Computed single-residue changes in a 90-residue minibinder against a bacterial glutaredoxin domain

The target is a glutaredoxin domain-containing protein from Bacteria candidate phyla.

Target sequence: MSKITIYSTATCGYCKMLKSYLQSKDIDYDEKHADQDQKLAEELYEKSGQLGVPFTIIEKEDGTVEKVLGFDRNKINSVLGIA

Starting binder sequence: NNPNSPEGRRSRRVRRRLGRRLRRLKREFEEEFLESDSEERRLEIVAYAADVQNNLNALQGPDEELDMIEDYVEREIERLRRALERVRAR

A model of the two together, with the target as the first chain:
Amino acid sequence: MSKITIYSTATCGYCKMLKSYLQSKDIDYDEKHADQDQKLAEELYEKSGQLGVPFTIIEKEDGTVEKVLGFDRNKINSVLGIA
Amino acid sequence: NNPNSPEGRRSRRVRRRLGRRLRRLKREFEEEFLESDSEERRLEIVAYAADVQNNLNALQGPDEELDMIEDYVEREIERLRRALERVRAR
Repeated sequence: MSKITIYSTATCGYCKMLKSYLQSKDIDYDEKHADQDQKLAEELYEKSGQLGVPFTIIEKEDGTVEKVLGFDRNKINSVLGIA
Repeated sequence: NNPNSPEGRRSRRVRRRLGRRLRRLKREFEEEFLESDSEERRLEIVAYAADVQNNLNALQGPDEELDMIEDYVEREIERLRRALERVRAR
């Protein structure tokens, strides 16, 4: 079972679209609000090299870590095995 | 969807031009984030960087919406550039 973390901000429309998409597939995720805590903003920058959102980290059971910037539905589907 | 048609060439040209401007803006906001020691200012910058990324995502929209996308992104670049100036002035 993959562990999914999404960095987001309150006004991010594509973040809302991504969350709605995952919810429609009954896929759980954790959310980190990078606009509410500078430690989370620092974490976003350290892990992605940039400040854009949505930024998604997918940790697979085999230890593989995938990182997706933006609402890249094709990439999300590929990584999660959604047809 | 012929990428070598006049419409396809224009689409690539517009997206590359606007993409370069947006990526430059994002780097400038990121520089201001790294240089700031104020949490309030840093979180404000995060919101602006998110707006830049939103425009980069919008720029991936379909060719048939290209004129609308271009107009929207041009206006946002101007708004965000002025925001950057205000951040730097403080």

Every structure, contact and outcome reported here was computed by a structural model; the effects are plausible predictions, and none has been tested by experiment.

The first candidate carried two mutations in the binder, leucine 34 to glutamate on helix 1 and arginine 42 to tyrosine on helix 2. In the starting design, the baseline at this point, Leu34 packed against the target's Tyr45, while Arg42 hydrogen-bonded to the target's Gln38 and formed a salt bridge with its Glu42. The pair was predicted to destabilize the complex strongly, and the baseline was kept. In the model, Glu34 made only slight contact with Tyr45, and Tyr42 rested on Gln38 without reaching Glu42. A likely contributor is the lost charge pairing, since tyrosine cannot replace arginine's positive charge, but the two mutations were not separated.

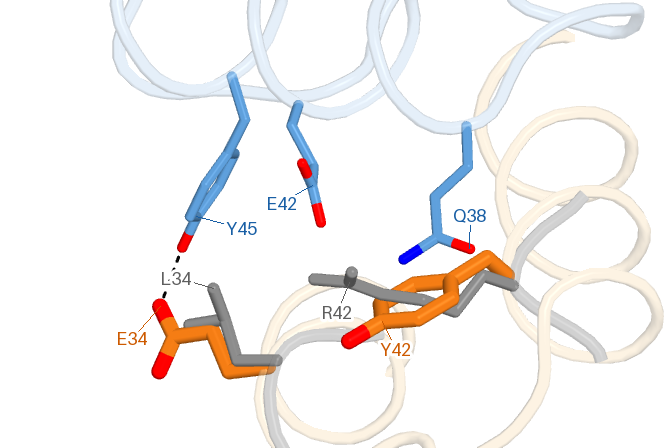
Close-up of leucine 34 to glutamate and arginine 42 to tyrosine, with old side chains in gray, new ones in orange and the target's Gln38, Glu42 and Tyr45 in blue. The close-ups each come from a single predicted structure, whose polar contacts are dashed; the discussion ignores those that don't recur across predictions.

The second candidate combined lysine 26 to tyrosine on helix 1 with glutamate 39 to aspartate on helix 2. Lys26 had hydrogen-bonded to the target's Gln50. Glu39 lay against the target's Gln38 and hydrogen-bonded to its backbone, although the target's Asp37, of like charge, was close by. Together the mutations were predicted to be strongly destabilizing, so neither was carried forward. Tyr26 packed on the target's Gln50 and Leu51 and hydrogen-bonded to the Leu51 backbone, a bond that the binder's Glu30 had made before and now lost. Asp39 still touched Gln38 but no longer bonded to its backbone, perhaps because its side chain is shorter.

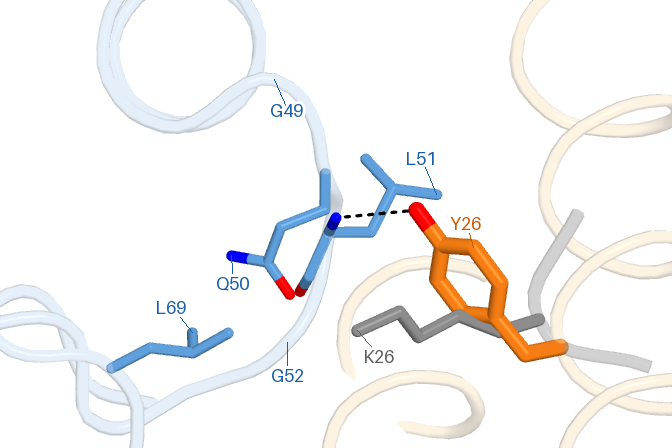
Close-up of lysine 26 to tyrosine, with the target's Gly49, Gln50, Leu51, Gly52 and Leu69.

Next came alanine 49 to isoleucine and asparagine 57 to methionine, both on helix 2. Ala49 had packed against the target's Leu51, and Asn57 against its Tyr14. This candidate, too, was predicted to destabilize the complex by a large margin, and the baseline stood. The model did not settle on a reliable placement for the altered binder, so no new contacts can be described. Isoleucine is much bulkier than alanine and may not have fitted beside Leu51, but this pair alone cannot show which mutation mattered.

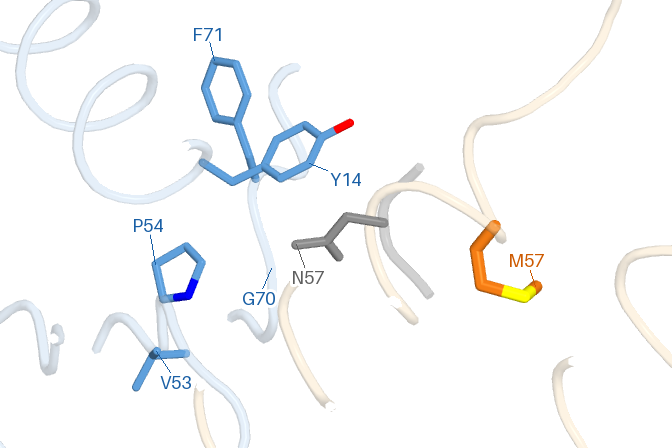
Close-up of asparagine 57 to methionine, laid onto the earlier design's pose, with the target's Tyr14, Val53, Pro54, Gly70 and Phe71.

Another double candidate changed glutamate 30 to tyrosine on helix 1 and alanine 50 to histidine on helix 2. Glu30 had packed on the target's Tyr45, Gln50 and Leu51 and hydrogen-bonded to the Leu51 backbone; Ala50 had packed on the target's Thr9. The prediction was a strongly destabilized complex, and both mutations were dropped. Again the binder could not be placed with confidence. Both replacements add bulk, which may have been hard to accommodate, but their separate effects remain unknown.

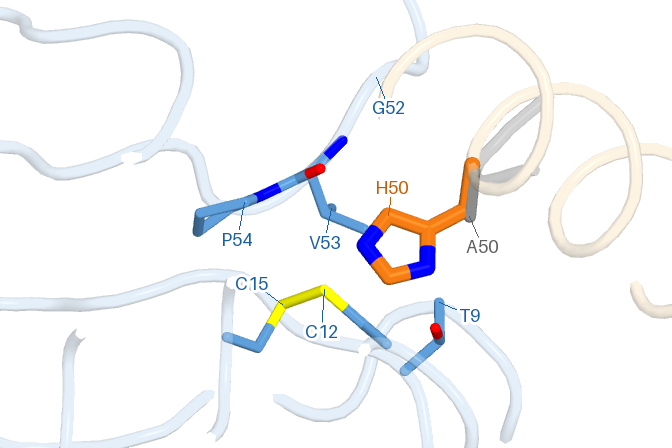
Close-up of alanine 50 to histidine, laid onto the earlier design's pose, with the target's Thr9, Cys12, Cys15, Gly52, Val53 and Pro54.

Leucine 34 to glutamate was then tried again, this time with glutamate 39 to threonine. The old residues were those already described: Leu34 packed on the target's Tyr45, and Glu39 bonded to the backbone of Gln38 near Asp37. The candidate was predicted to destabilize the complex, though less drastically than those before it, and the baseline did not change. Glu34 now packed on Tyr45 and hydrogen-bonded to it, while Thr39 hydrogen-bonded to Gln38 itself rather than to its backbone. The binder's Leu43 lost its contact with Gln38. New polar contacts evidently did not make up for the whole change, and the contacts do not say which mutation cost more.

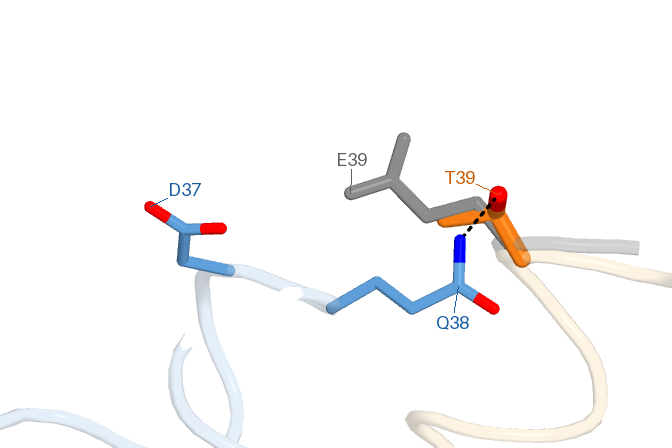
Close-up of glutamate 39 to threonine, with the target's Asp37 and Gln38.

The following candidate paired leucine 34 to phenylalanine with valine 46 to threonine on helix 2. Leu34 packed on the target's Tyr45, and Val46 on the target's loop residues Ala34 and Asp35. The outcome was a large predicted destabilization, and the baseline was retained. Phe34 kept its contact with Tyr45, whereas Thr46 touched only Ala34, and the binder's Glu39 lost its hydrogen bond to the Gln38 backbone. Replacing a nonpolar side chain with a polar one beside Ala34 may have hurt, although the result belongs to the pair.

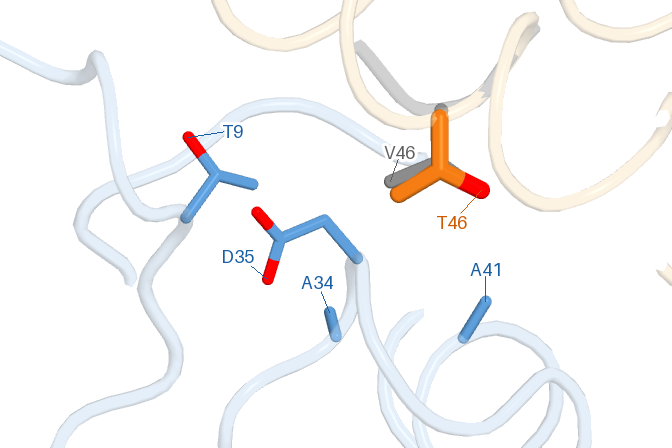
Close-up of valine 46 to threonine, with the target's Thr9, Ala34, Asp35 and Ala41.

Two helix 2 mutations came next, alanine 47 to asparagine and asparagine 54 to glutamine. Ala47 had no steady contact with the target, and Asn54 packed on the target's Tyr14. This candidate was predicted to stabilize the complex, and with both mutations it became the new baseline. Gln54 packed on the target's Cys12 and Tyr14 and hydrogen-bonded to the backbones of Tyr14 and Val53. Asn47 only grazed Thr9, Thr11 and Asp35. The longer amide side chain of glutamine is the more visible source of new contacts, but the mutations were not tested apart.

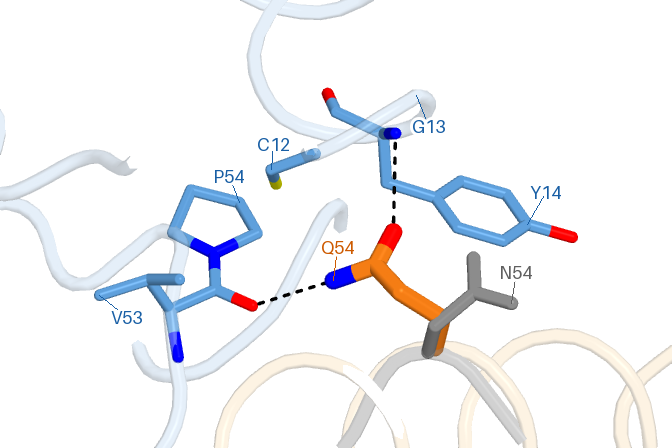
Close-up of asparagine 54 to glutamine, with the target's Cys12, Gly13, Tyr14, Val53 and Pro54.

On this new baseline, glutamate 39 to arginine was made alone. Glu39 still packed on the target's Gln38 and hydrogen-bonded to its backbone, with the like charge of Asp37 nearby. The mutation was predicted to destabilize the complex and was not kept. Arg39 packed on Gln38 but lost the backbone hydrogen bond, and no salt bridge with Asp37 appeared in its place. The lost bond is a plausible reason, even though the new charge looks better matched to Asp37.

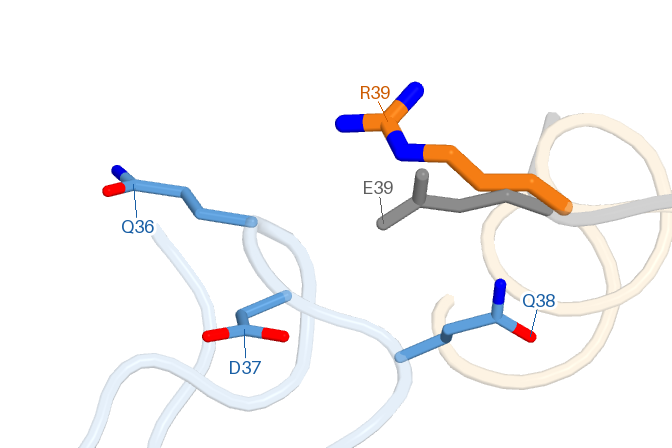
Close-up of glutamate 39 to arginine, with the target's Gln36, Asp37 and Gln38.

Leucine 34 to methionine was combined with alanine 58 to valine, near the end of the binder's contact surface on helix 2. Leu34 packed on the target's Tyr45, and Ala58 made only marginal contact with its Tyr14. The pair was predicted to be destabilizing, leaving the baseline in place. Met34 still packed on Tyr45, Val58 touched Tyr14 no more than alanine had, and the binder's Gln54 even gained a hydrogen bond to the Gly13 backbone. These contacts do not explain the loss.

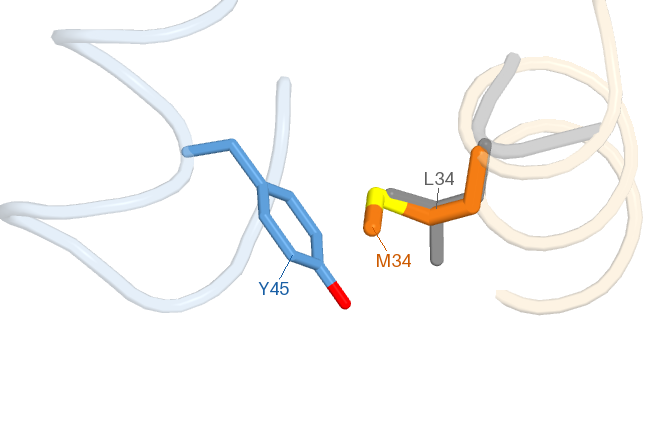
Close-up of leucine 34 to methionine, with the target's Tyr45.

Alanine 50 to valine was a single mutation on helix 2. In the current baseline, Ala50 only lightly touched the target's Thr9 and Val53. The complex was predicted to be destabilized, and alanine was kept. Val50 packed more fully on Val53, but elsewhere the binder's Glu39 lost its hydrogen bond to the Gln38 backbone and Val46 lost its contact with Ala34. The extra bulk may have disturbed neighboring contacts, outweighing a small nonpolar gain.

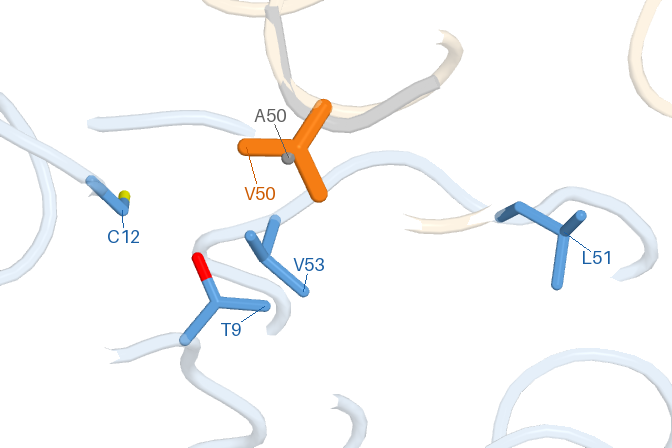
Close-up of alanine 50 to valine, with the target's Thr9, Cys12, Leu51 and Val53.

Lysine 26 to tyrosine returned alongside leucine 43 to phenylalanine on helix 2. Lys26 hydrogen-bonded to the target's Gln50, and Leu43 packed along the target's Asp35, Gln36, Asp37 and Gln38. A strong destabilization was predicted, and the baseline was unaffected. No trustworthy placement was obtained, so neither new side chain can be assigned contacts. Phenylalanine is larger than leucine and may have fitted poorly against that stretch, but the contribution of Tyr26 cannot be excluded.

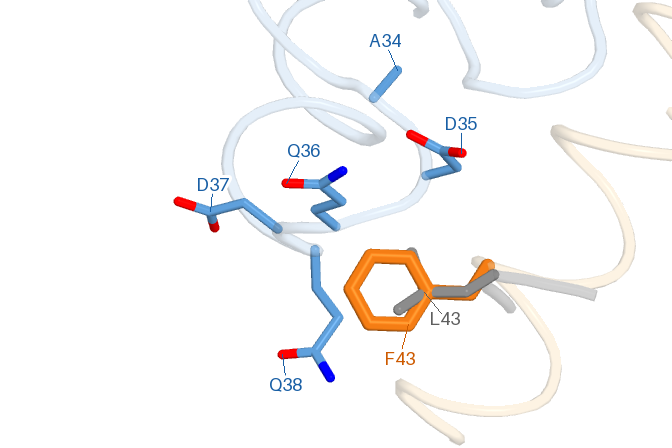
Close-up of leucine 43 to phenylalanine, with the target's Ala34, Asp35, Gln36, Asp37 and Gln38.

Alanine 49 to isoleucine was then examined by itself. Ala49 packed on the target's Leu51. The single mutation was predicted to destabilize the complex severely, and Ala49 was retained. As in the earlier pair containing it, the model gave no dependable placement. This shows that isoleucine at position 49 is enough for a large predicted loss, at least in this baseline; the simplest inference is that there is too little room for the larger side chain.

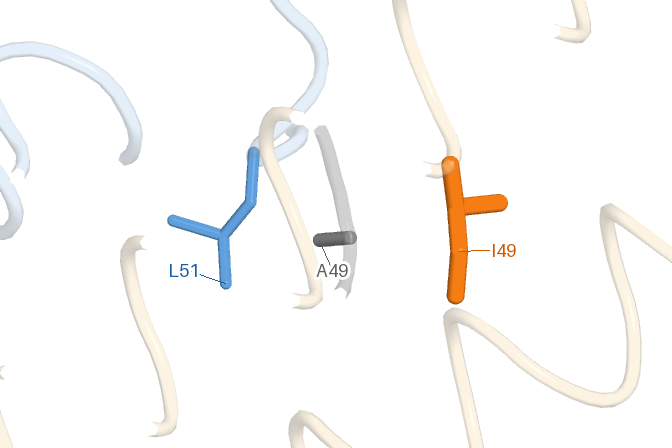
Close-up of alanine 49 to isoleucine, laid onto the earlier design's pose, with the target's Leu51.

Glutamate 39 to tryptophan and asparagine 57 to lysine formed the next candidate. Glu39 held the target's Gln38 by packing and a backbone hydrogen bond, and Asn57 packed on the target's Tyr14. The pair was predicted to be strongly destabilizing and was set aside. Trp39 packed on Gln38 without the hydrogen bond, while the binder's Leu43 lost contact with Gln36 and Gln38. Lys57 kept Tyr14 and gained a hydrogen bond to the Phe71 backbone. The visible losses lie around the bulky, uncharged tryptophan, which suggests, without proving, that it was the more harmful change.

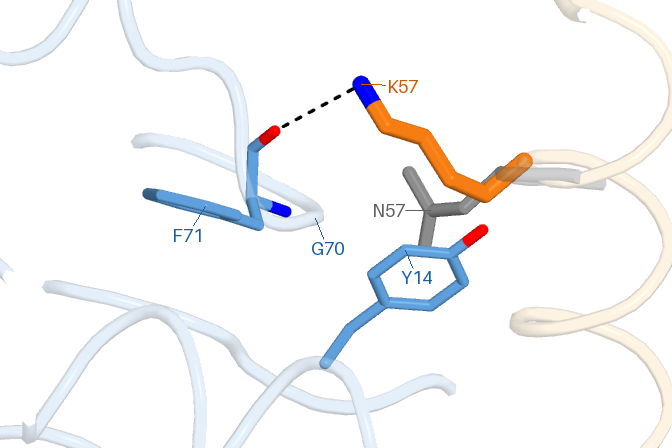
Close-up of asparagine 57 to lysine, with the target's Tyr14, Gly70 and Phe71.

Another pair placed arginine at position 30 in place of glutamate and glutamate at position 53 in place of glutamine. Glu30 packed on the target's Tyr45, Gln50 and Leu51 and hydrogen-bonded to the Leu51 backbone; Gln53, on helix 2, packed on the target's Gly52 and Leu69. Predicted destabilization was again large, and the baseline remained. Arg30 kept only Tyr45, whereas Glu53 held the same two neighbors as glutamine. The loss of Glu30's contacts with Gln50 and Leu51 is a likely factor, though the new charge at position 53 may also have mattered.

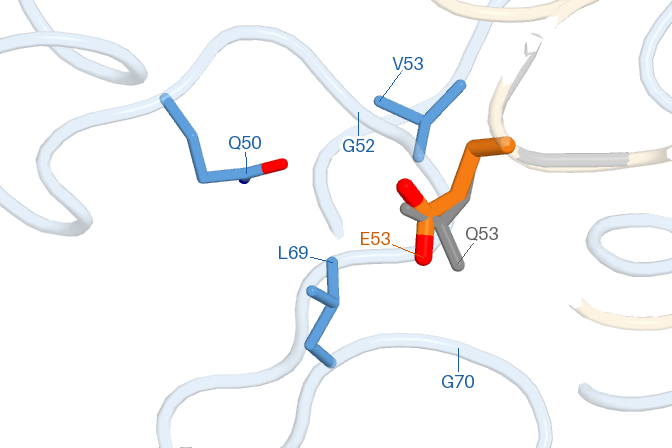
Close-up of glutamine 53 to glutamate, with the target's Gln50, Gly52, Val53, Leu69 and Gly70.

Leucine 34 to phenylalanine was next tested alone, with Leu34 still packed on the target's Tyr45. It was predicted to leave the stability of the complex essentially unchanged, so the baseline kept its leucine. Phe34 packed on Tyr45 as well, consistent with one nonpolar side chain standing in for another. This also suggests that the earlier large loss, when the same mutation accompanied valine 46 to threonine, owed more to position 46, though the baseline had changed in between.

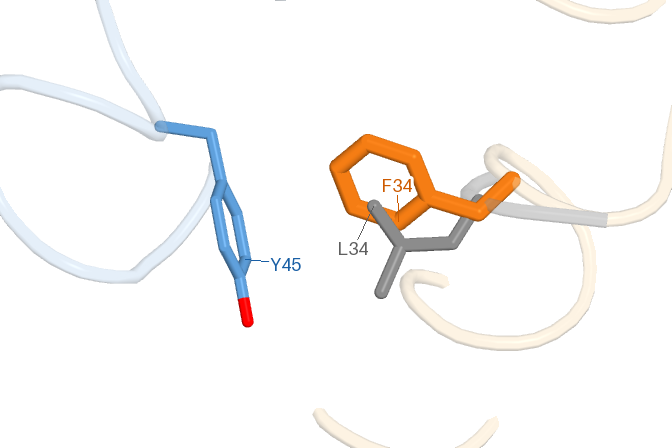
Close-up of leucine 34 to phenylalanine, with the target's Tyr45.

Alanine 50 to serine and asparagine 57 to tyrosine were introduced together. Ala50 lightly touched the target's Thr9 and Val53, and Asn57 packed on its Tyr14. The prediction showed no meaningful shift in stability, and the baseline was not replaced. Ser50 packed on and hydrogen-bonded to Thr9; Tyr57 packed on Tyr14 and Gly70 and hydrogen-bonded to the Gly70 backbone. The binder's Gln53, however, lost contact with Leu69. Gains and losses may have roughly cancelled.

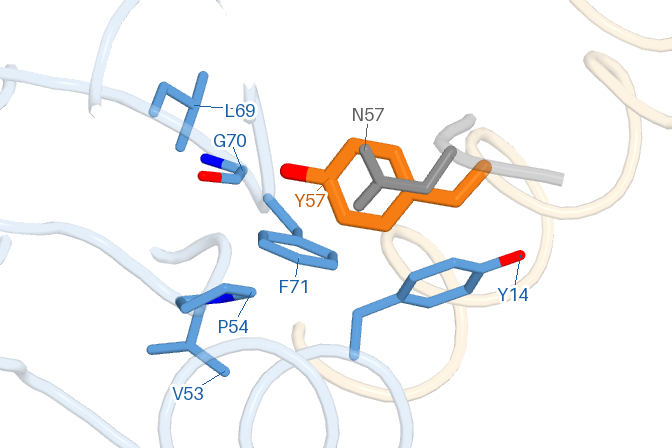
Close-up of asparagine 57 to tyrosine, with the target's Tyr14, Val53, Pro54, Leu69, Gly70 and Phe71.

Glutamate 39 to lysine again tested a positive charge near the target's Asp37, replacing the residue that hydrogen-bonded to the Gln38 backbone. The single mutation was predicted to destabilize the complex, and glutamate stayed. Lys39 packed on Gln38 but made neither that hydrogen bond nor a salt bridge with Asp37. As with arginine, the missing hydrogen bond is the likeliest visible reason.

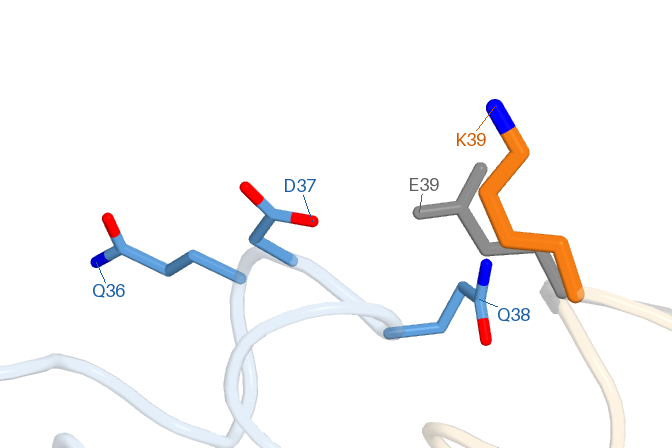
Close-up of glutamate 39 to lysine, with the target's Gln36, Asp37 and Gln38.

Asparagine 57 to glutamine was made alone on helix 2, where Asn57 packed on the target's Tyr14. It was predicted to stabilize the complex and was carried forward as the new baseline. Gln57 packed on Tyr14, Gly70 and Phe71 and hydrogen-bonded to the Phe71 backbone, while the binder's Lys26 added packing on Gln50. The longer side chain, with its amide retained, probably allowed the wider reach.

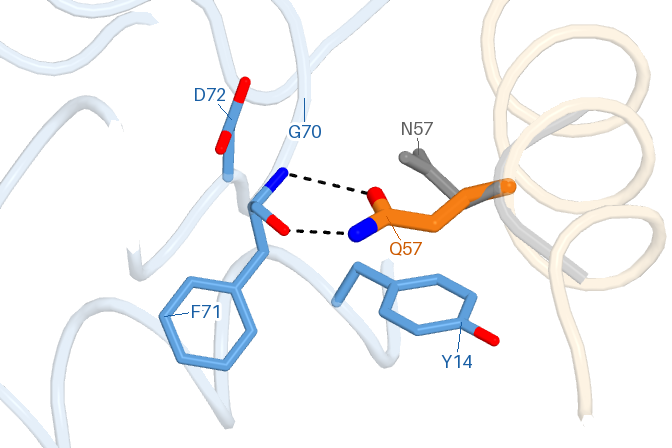
Close-up of asparagine 57 to glutamine, with the target's Tyr14, Gly70, Phe71 and Asp72.

With Gln57 in place, leucine 34 was changed to isoleucine. Leu34 packed on the target's Tyr45, as it had throughout. The mutation was predicted to be neutral, and the baseline was not altered. Ile34 also packed on Tyr45, which fits the exchange of two nonpolar side chains of similar size.

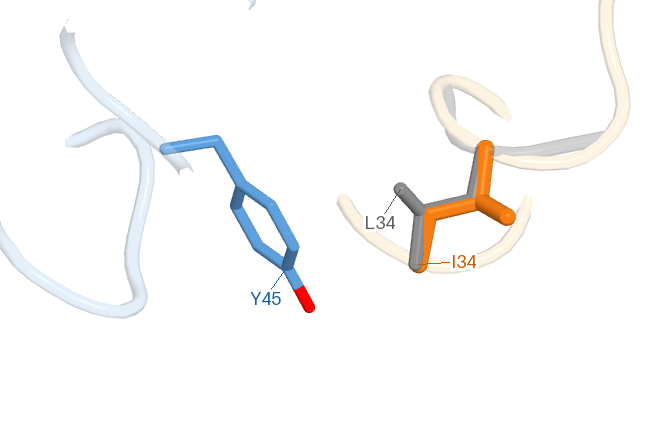
Close-up of leucine 34 to isoleucine, with the target's Tyr45.

The overall best design was therefore the one carrying alanine 47 to asparagine, asparagine 54 to glutamine and asparagine 57 to glutamine, with a complex predicted to be far more stable than that of the starting design.

Best binder sequence: NNPNSPEGRRSRRVRRRLGRRLRRLKREFEEEFLESDSEERRLEIVNYAADVQQNLQALQGPDEELDMIEDYVEREIERLRRALERVRAR

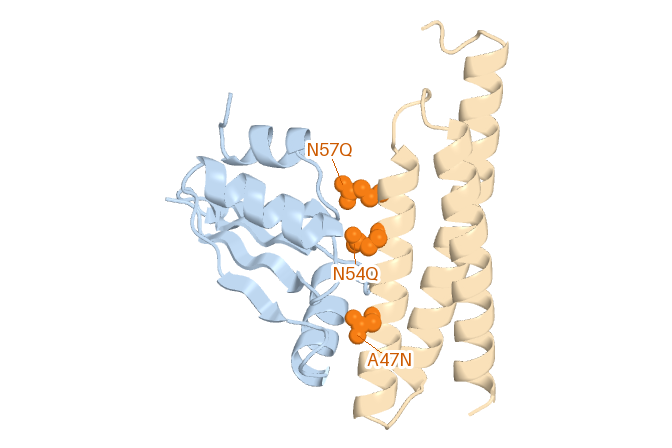
The whole final complex, with the target in pale blue, the binder in pale orange and the side chains that differ from the start as orange spheres.

Taken together, the predictions favor a binder whose helix 2 offers long, neutral amide side chains to the target's loops. Glutamine at 57 was favored on its own, reaching Tyr14, Gly70 and Phe71. Glutamine at 54 reached Cys12, Tyr14 and Val53, but its benefit was seen only together with asparagine 47.

Position 39 favors glutamate, which bonds to the Gln38 backbone. Arginine and lysine were each unfavorable alone, so the nearby Asp37 is not by itself a reason to place a positive charge there. Aspartate, threonine and tryptophan also failed to help, though only in pairs.

Small residues suit the middle of helix 2. Alanine 49 should not become isoleucine, and valine was unfavorable at 50; serine at 50 was tolerated alongside tyrosine 57. Position 34 calls for a nonpolar side chain against Tyr45: leucine, isoleucine and phenylalanine were roughly equivalent, while methionine and glutamate were seen only in unfavorable pairs.

The remaining advice is less certain, because it rests on paired mutations. It is prudent to keep Lys26 near Gln50, Glu30 near Leu51, Arg42 opposite Glu42, Leu43 along residues 35 to 38, and a nonpolar Val46 beside Ala34. Above all, the predictions advise against adding bulk where alanine fits closely, and against giving up a hydrogen bond to the target's backbone for a charge that merely looks complementary.